# Reading mutations in a minibinder against a DUF1476 protein

The target is a bacterial DUF1476 domain-containing protein.

Target sequence: MSSFNDRKDAFENKFAHDEGLRFRVEARTCKLFGLWVAEQLGLNGADATTYAGEVVAANLEEAGFDDVKRKVRPDIDAKGLDISDHMLDTMLDQFAQTAKEQIMAE

Starting binder sequence: SLEEKLEELAREIEPIRRLNRELFEFLMKDLGETTAKQAGRGEDPEKVAEAYEKIAERIGEKADKMFDRLVEEAVRRHFQ

Predicted structure:
């Protein structure tokens, strides 16, 4: 079936480009999210930036945000902050949209 | 032939290596710009440089792991 082969070829030809775009959007998402979490934790200046970098690094091991949520959850709980997983997902979705807009404009 | 399979694998690995380097460069530029804003706010430059070095070390460690994982996946695709 030529349609299947066309989709396979299109996927392979786009692999590096689309992987790069997805990765950049996710990395920017995690930076923005990490800075937001750092603010909730009371971090500022270089400490907040270091935290955001650690959140970005946590995302590098697998696609999606499970590692990122796993990274921030203990820090949030240690501060006694009442931030649910639903709120984390909501913020990630919002930052992902923002990151996509930023990356597409660059 | 085995030689043909190895040549095909090498051709697939090259773009993975390029992508990994480009992504590392993107990350360091993006986080570096954020880190540099702290220096412009009067933050101690040595503290800012230390933060950037910590970020670079952490990102580098994870980028190496990501590269290895992508290469392993490519090998699996060629020799299954």
């Amino acid at each position: 079936m030529s349609s299947f082969n066309d989709r396979k070829d299109a996927f392979e030809n786009k692999f590096a480009h689309d992987e790069g775009l997805r990765f950049r959007v996710e990395a920017r998402t995690c930076k923005l999210f990490g800075l937001w979490v750092a603010e909730q934790l009371g971090l500022n200046g270089a400490d907040a930036t270091t935290y955001a970098g650690e959140v970005v690094a946590a995302n590098l091991e697998e696609a999606g945000f499970d590692d990122v949520k796993r990274k921030v959850r203990p820090d949030i709980d240690a501060k006694g902050l009442d931030i649910s997983d639903h709120m984390l997902d909501t913020m990630l979705d919002q930052f992902a949209q923002t990151a996509k807009e930023q990356i597409m404009a660059e | 032939s085995l030689e043909e399979k190895l040549e095909e694998l090498a051709r697939e690995i090259e773009p993975i290596r390029r992508l990994n380097r480009e992504l590392f460069e993107f990350l360091m530029k993006d986080l570096g710009e954020t880190t540099a804003k702290q220096a412009g706010r009067g933050e101690d430059p040595e503290k800012v440089a230390e933060a950037y070095e910590k970020i670079a070390e952490r990102i580098g460690e994870k980028a190496d792991k990501m590269f290895d994982r992508l290469v392993e996946e490519a090998v699996r695709r060629h020799f299954q």

Every structure and binding outcome here is a prediction, with no experimental measurement behind it.

## 1. Asp30Ser + Thr35Ile

Is Asp30Ser + Thr35Ile tolerated without loss of affinity? No, predicted affinity falls sharply, and the starting binder remains the working design. Its Asp30, on the first helix, forms salt bridges with target Arg28 and Lys31, while its Thr35 only grazes target Thr49. The variant cannot be placed reliably on the target. Losing the negative charge is a plausible cause, though the two mutations are not separated.

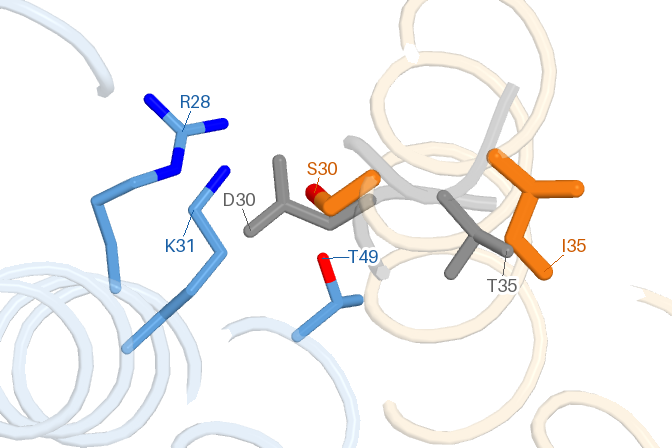
Asp30Ser + Thr35Ile laid onto the earlier pose, with old side chains gray, new ones orange, and target Arg28, Lys31 and Thr49 blue. The close-ups each come from a single predicted structure, whose polar contacts are dashed; the text follows the consensus of the predictions, so the two can differ.

## 2. Met66Phe

Would you expect Met66Phe to loosen the binder's hold? Yes, the modelled hold loosens greatly. On the second helix, methionine and phenylalanine both rest against target Phe23, so the contacts do not explain the loss. Perhaps a flexible chain fits there better than a rigid ring.

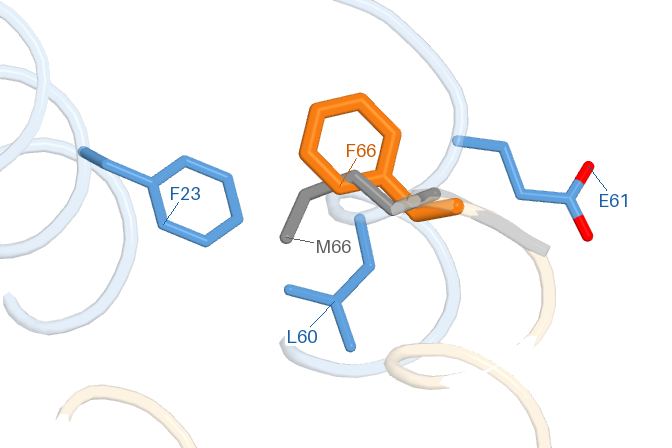
Met66Phe beside target Phe23, Leu60 and Glu61.

## 3. Pro15Leu

Is the Pro15Leu variant predicted to be the better binder? Yes, and it becomes the working design. Proline makes no lasting contact from this first-helix position, whereas leucine reaches target Glu12. Leucine also restores the backbone NH that proline lacks, so a steadier helix may contribute. The gain comes even though binder Arg11 now sits near the like charge of target Lys8.

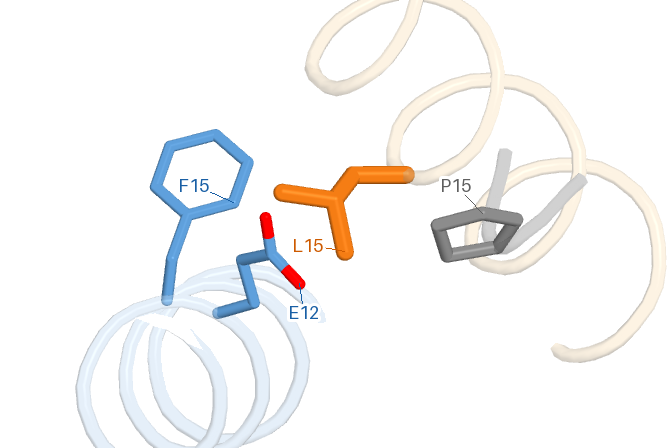
Pro15Leu beside target Glu12 and Phe15.

## 4. Leu23Thr + Phe26Lys

Does Leu23Thr + Phe26Lys sacrifice binding strength? Yes, much of the predicted strength goes. On the binder's first helix, Leu23 lies against target Phe23, and Phe26 against target Arg24 and Ile103. With a small polar residue and a positive one in their places, no dependable binding arrangement emerges. This patch probably needs hydrophobic cover, though either mutation could be responsible.

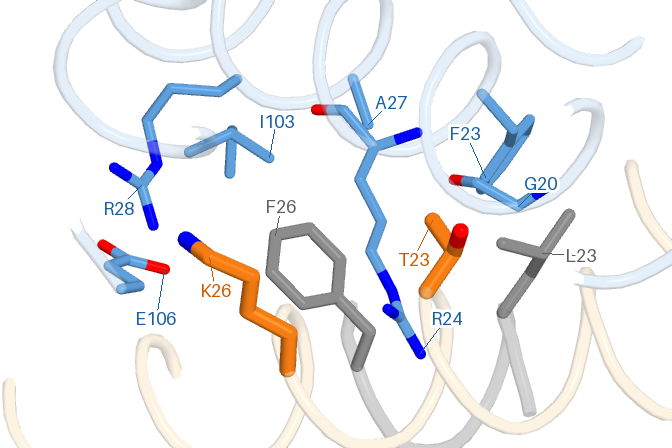
Leu23Thr + Phe26Lys laid onto the earlier pose, near target Phe23, Arg24, Arg28 and Ile103.

## 5. Leu15Arg + Thr34Asp

Suppose you are deciding whether to order Leu15Arg + Thr34Asp: should it bind better or worse than the working design? Neither; predicted binding is about the same, and the pair is not kept. Binder Arg15 trades leucine's contact with target Glu12 for a salt bridge to target Glu19. Farther along the helix, Asp34 turns threonine's hydrogen bond to target Lys31 into a salt bridge. Such pairs may only just repay the cost of pulling charges from water, and binder Phe26 also loses target Ile103.

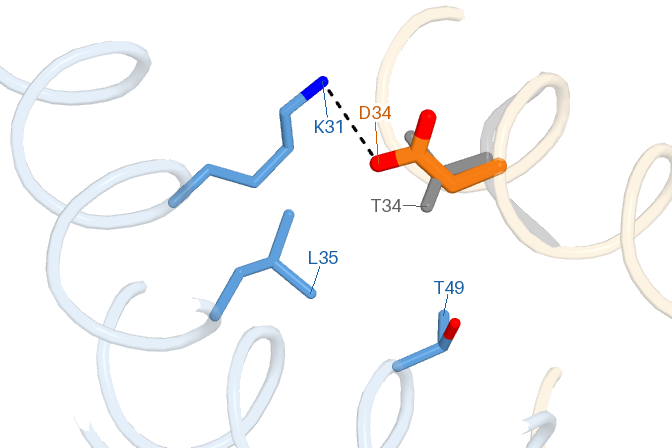
Thr34Asp beside target Lys31, Leu35 and Thr49.

## 6. Asp30Glu

Can the binder take Asp30Glu without losing affinity? No, computed affinity drops steeply. Aspartate pairs with target Arg28 and Lys31, but the glutamate variant finds no trustworthy pose. The charge is unchanged and the side chain is one methylene longer, which suggests that the placement of the charge matters.

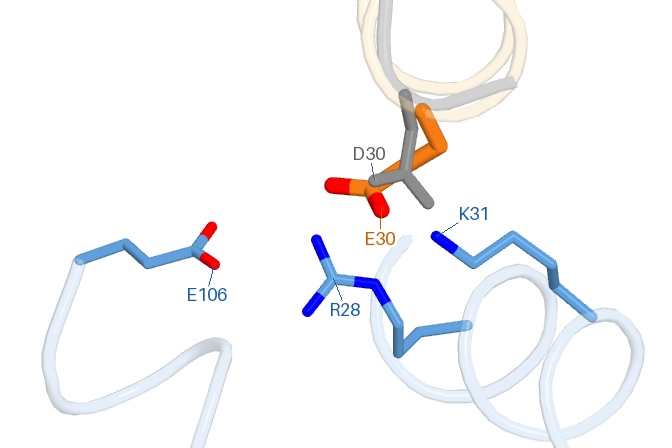
Asp30Glu laid onto the earlier pose, near target Arg28, Lys31 and Glu106.

## 7. Leu27Thr

Would you expect Leu27Thr to weaken the grip on the target? Yes, the predicted grip is far weaker. From the first helix, leucine nestles against target Phe23, Val56 and Leu60, whereas threonine merely brushes target Ala27 and Val56. It seems too short and too polar to fill this hydrophobic site.

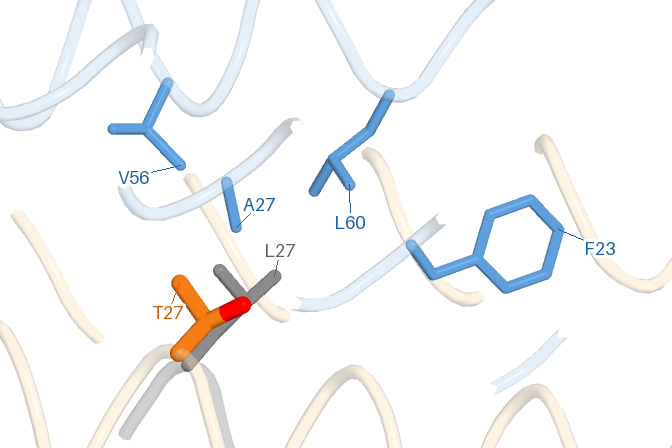
Leu27Thr among target Phe23, Ala27, Val56 and Leu60.

## 8. Phe26Trp + Gln38Ile

Is Phe26Trp + Gln38Ile predicted to make the better binder? No, it is predicted to be far worse. Binder Phe26 meets target Arg24 and Ile103, and binder Gln38, late in the first helix, meets Gly45 in a target loop. The variant's position on the target is uncertain. Tryptophan may be too bulky, or isoleucine may suit the loop poorly; this design cannot tell us which.

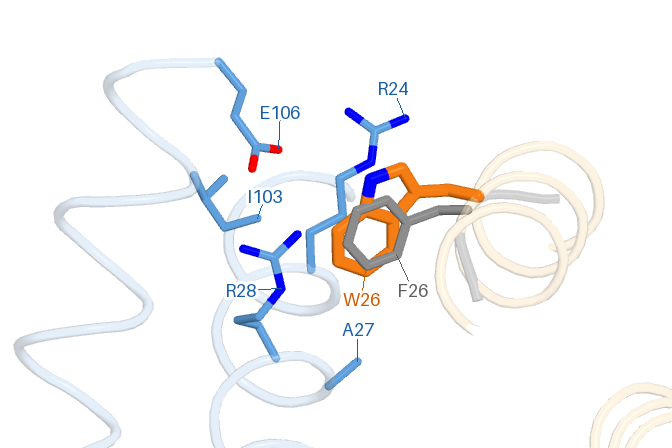
Phe26Trp laid onto the earlier pose, near target Arg24, Arg28 and Ile103.

## 9. Arg11Gln

Does Arg11Gln cost binding strength? No, predicted strength is preserved, though the working design keeps arginine. Early in the first helix, Arg11 forms a salt bridge with target Glu12 but also lies against the positive target Lys8. Glutamine holds on to neither, and binder Leu15 loses its contact with target Glu12. Removing an attraction and a repulsion together may roughly cancel out.

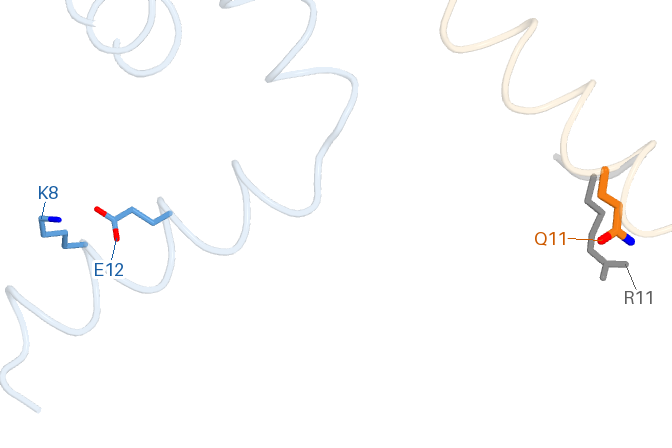
Arg11Gln beside target Lys8 and Glu12.

## 10. Leu19Pro + Arg69Lys

If you ordered Leu19Pro + Arg69Lys, should you expect better or worse binding? Much worse, by prediction. Binder Leu19 touches target Glu19, while binder Arg69, on the second helix, hydrogen-bonds to the backbone of target Leu60 and Glu61. Neither replacement keeps a stable contact. Proline may distort the first helix, and lysine lacks arginine's forked array of hydrogen-bond donors, so both are suspects.

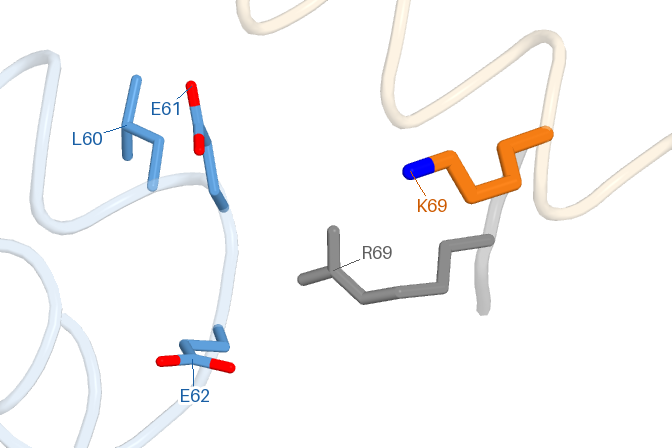
Arg69Lys beside target Leu60, Glu61 and Glu62.

## 11. Arg58Tyr

Is Arg58Tyr tolerated with affinity intact? No, the predicted loss is large, and the variant has no convincing pose. This second-helix arginine only skims target Ala57 in the working design, so its contacts there explain little. It does pair with target Glu54 in the starting design, hinting that positive charge is useful near this acidic surface.

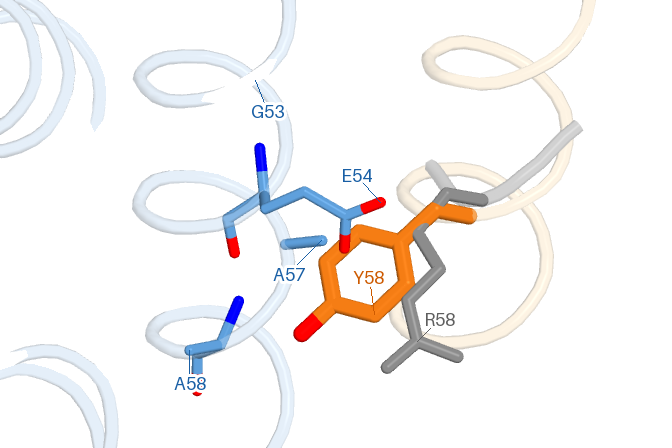
Arg58Tyr laid onto the earlier pose, near target Gly53, Glu54 and Ala57.

## 12. Leu31Phe

Would you expect Leu31Phe to loosen the hold? No, it tightens the modelled hold and joins Pro15Leu in the working design. Leucine at this first-helix position touches target Lys31 and Gly53. Phenylalanine keeps those and extends to target Thr49, Ala52 and Val56. The small glycine and alanine probably leave room for a broad, flat ring. Elsewhere, binder Gln38 gains a hydrogen bond to the backbone of target Gly45.

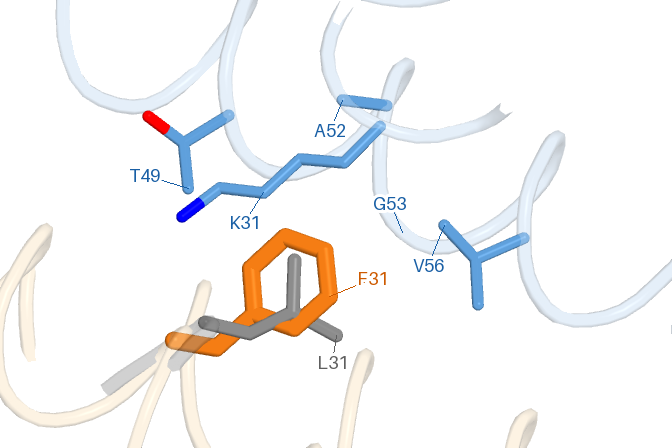
Leu31Phe among target Lys31, Thr49, Ala52, Gly53 and Val56.

## 13. Asp30Glu

With binder Phe31 in place, is the Asp30Glu variant predicted to be the better binder? No, it is predicted to be worse, though by less than before. Glutamate keeps aspartate's salt bridges to target Arg28 and Lys31, while binder Leu19 slips off target Phe23 and other contacts shift. The longer chain may make the same pairings at some cost to the surrounding fit.

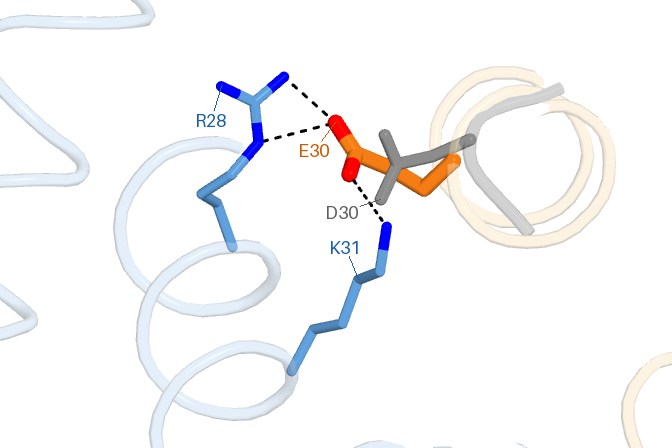
Asp30Glu beside target Arg28 and Lys31.

## 14. Phe31His

Does Phe31His sacrifice binding strength? Yes, computed strength falls a long way. Histidine touches target Thr49 and hydrogen-bonds to its backbone, but gives up phenylalanine's packing against target Lys31, Ala52, Gly53 and Val56. Binder Gln38 also loses its hydrogen bonds to target Gly45 and Thr49. A smaller, polar ring appears to be a poor substitute for hydrophobic surface here.

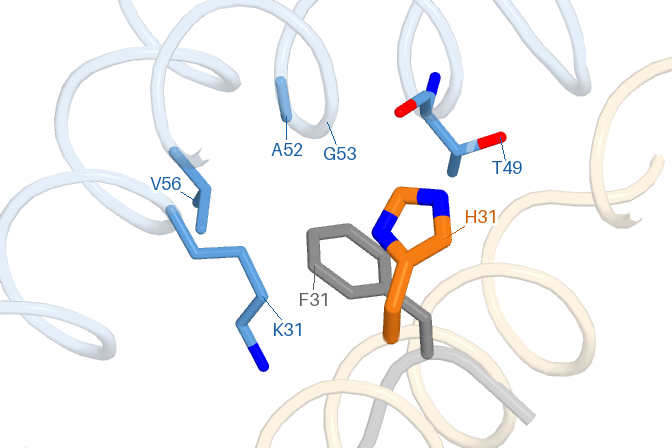
Phe31His among target Lys31, Thr49, Ala52, Gly53 and Val56.

## 15. Leu27Ile + Lys62Ala

You are weighing an order for Leu27Ile + Lys62Ala: should it bind better or worse than the working design? Better; predicted binding improves, and both mutations are carried forward. Binder Ile27 retains leucine's contacts with target Ala27, Val56 and Leu60. On the second helix, Ala62 gives up lysine's salt bridge to target Glu61 but sits against target Ala57, Leu60 and Glu61. Binder Asp30 also gains packing against target Arg28. A small, helix-friendly alanine may allow a closer fit, but neither mutation can be credited alone.

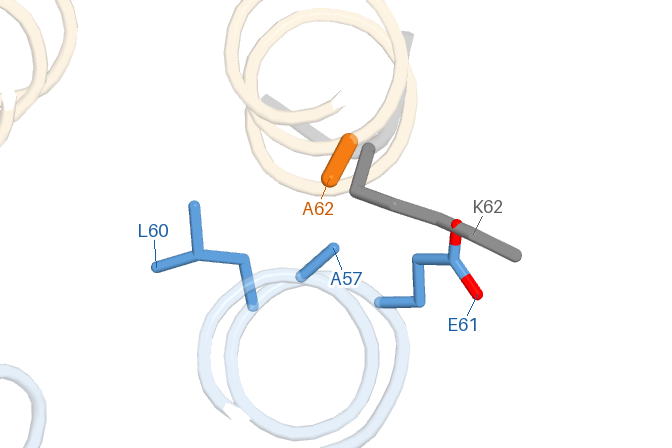
Lys62Ala beside target Ala57, Leu60 and Glu61.

## 16. Phe26Arg

Is Phe26Arg tolerated without loss of affinity? No, predicted affinity is far lower, and no reliable complex forms in the model. Phenylalanine lies against target Arg24 and Ile103. Arginine removes that ring and would bring positive charge close to target Arg24 and Arg28, a likely mismatch that may also apply to the earlier lysine.

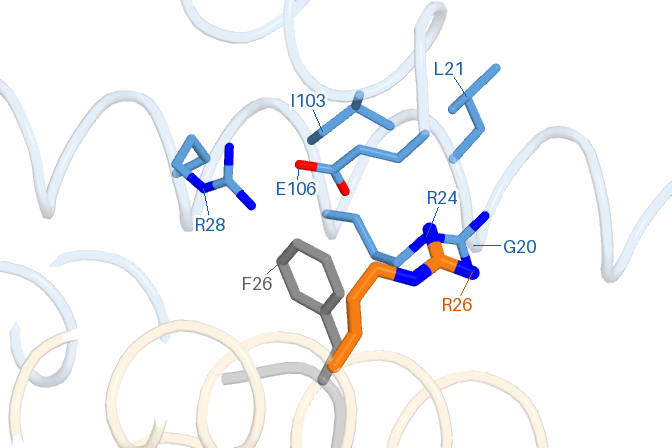
Phe26Arg laid onto the earlier pose, near target Arg24, Arg28 and Ile103.

## 17. Leu23Asp

Would you expect Leu23Asp to loosen the binder's hold? Yes, the predicted hold loosens severely, leaving the pose unresolved. Leucine contacts target Phe23 and Arg24. Although aspartate could in principle pair with that arginine, burying a charge beside the aromatic ring is probably costly. This reading also fits the earlier design carrying threonine here.

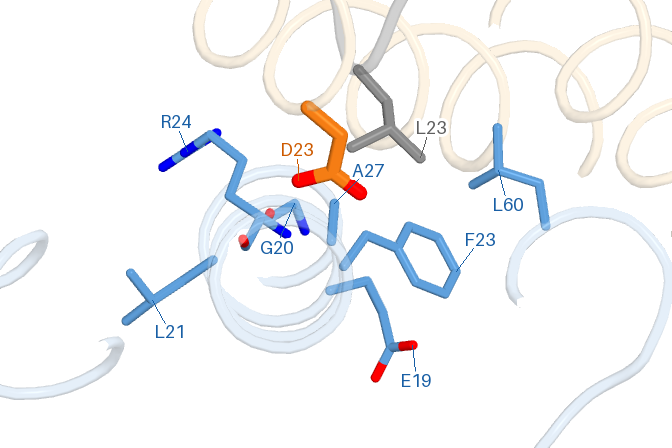
Leu23Asp laid onto the earlier pose, near target Glu19, Phe23, Arg24 and Leu60.

## What this target wants from a binder

The best design overall carries Pro15Leu + Leu27Ile + Leu31Phe + Lys62Ala. It is predicted to bind far better than the start, with a confidently modelled interface.

Final binder sequence: SLEEKLEELAREIELIRRLNRELFEFIMKDFGETTAKQAGRGEDPEKVAEAYEKIAERIGEAADKMFDRLVEEAVRRHFQ

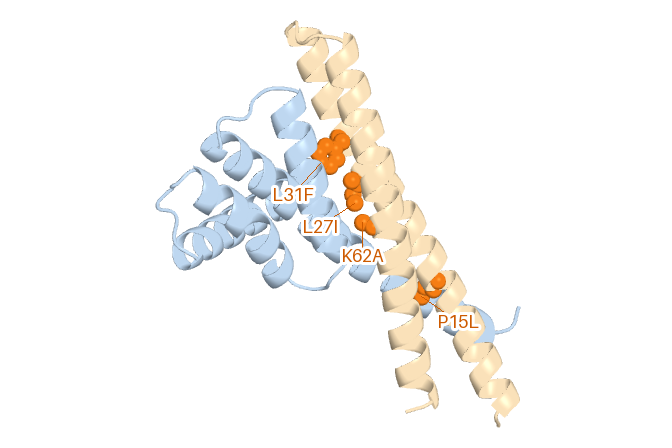
The final complex, with the target pale blue, the binder pale orange and side chains that differ from the start as orange spheres.

The predictions favor a hydrophobic stripe along the binder's first helix. Leu23 covers target Phe23, Phe26 meets target Arg24 and Ile103, and isoleucine or leucine at 27 reaches target Val56 and Leu60. At binder position 31, phenylalanine does best over target Ala52 and Gly53. Beside this stripe, binder Asp30 pairs with target Arg28 and Lys31, and is preferred to glutamate.

On the second helix, the favored design has Arg58 near target Glu54, Met66 against target Phe23, and Arg69 at the backbone of target Leu60 and Glu61. Alanine serves at 62, at least alongside Ile27. Binder Ile55 and Ile59 add packing but are untested. Toward the binder's edge, leucine is preferred to proline at 15, while the charge changes tried at 11, 15 and 34 make little net difference.

The predictions argue against polar or charged residues in the hydrophobic stripe and against aromatic replacements at 58 and 66. Less certainly, since these come from paired mutations, they also disfavor proline at 19, tryptophan at 26 and removing the charge at 30.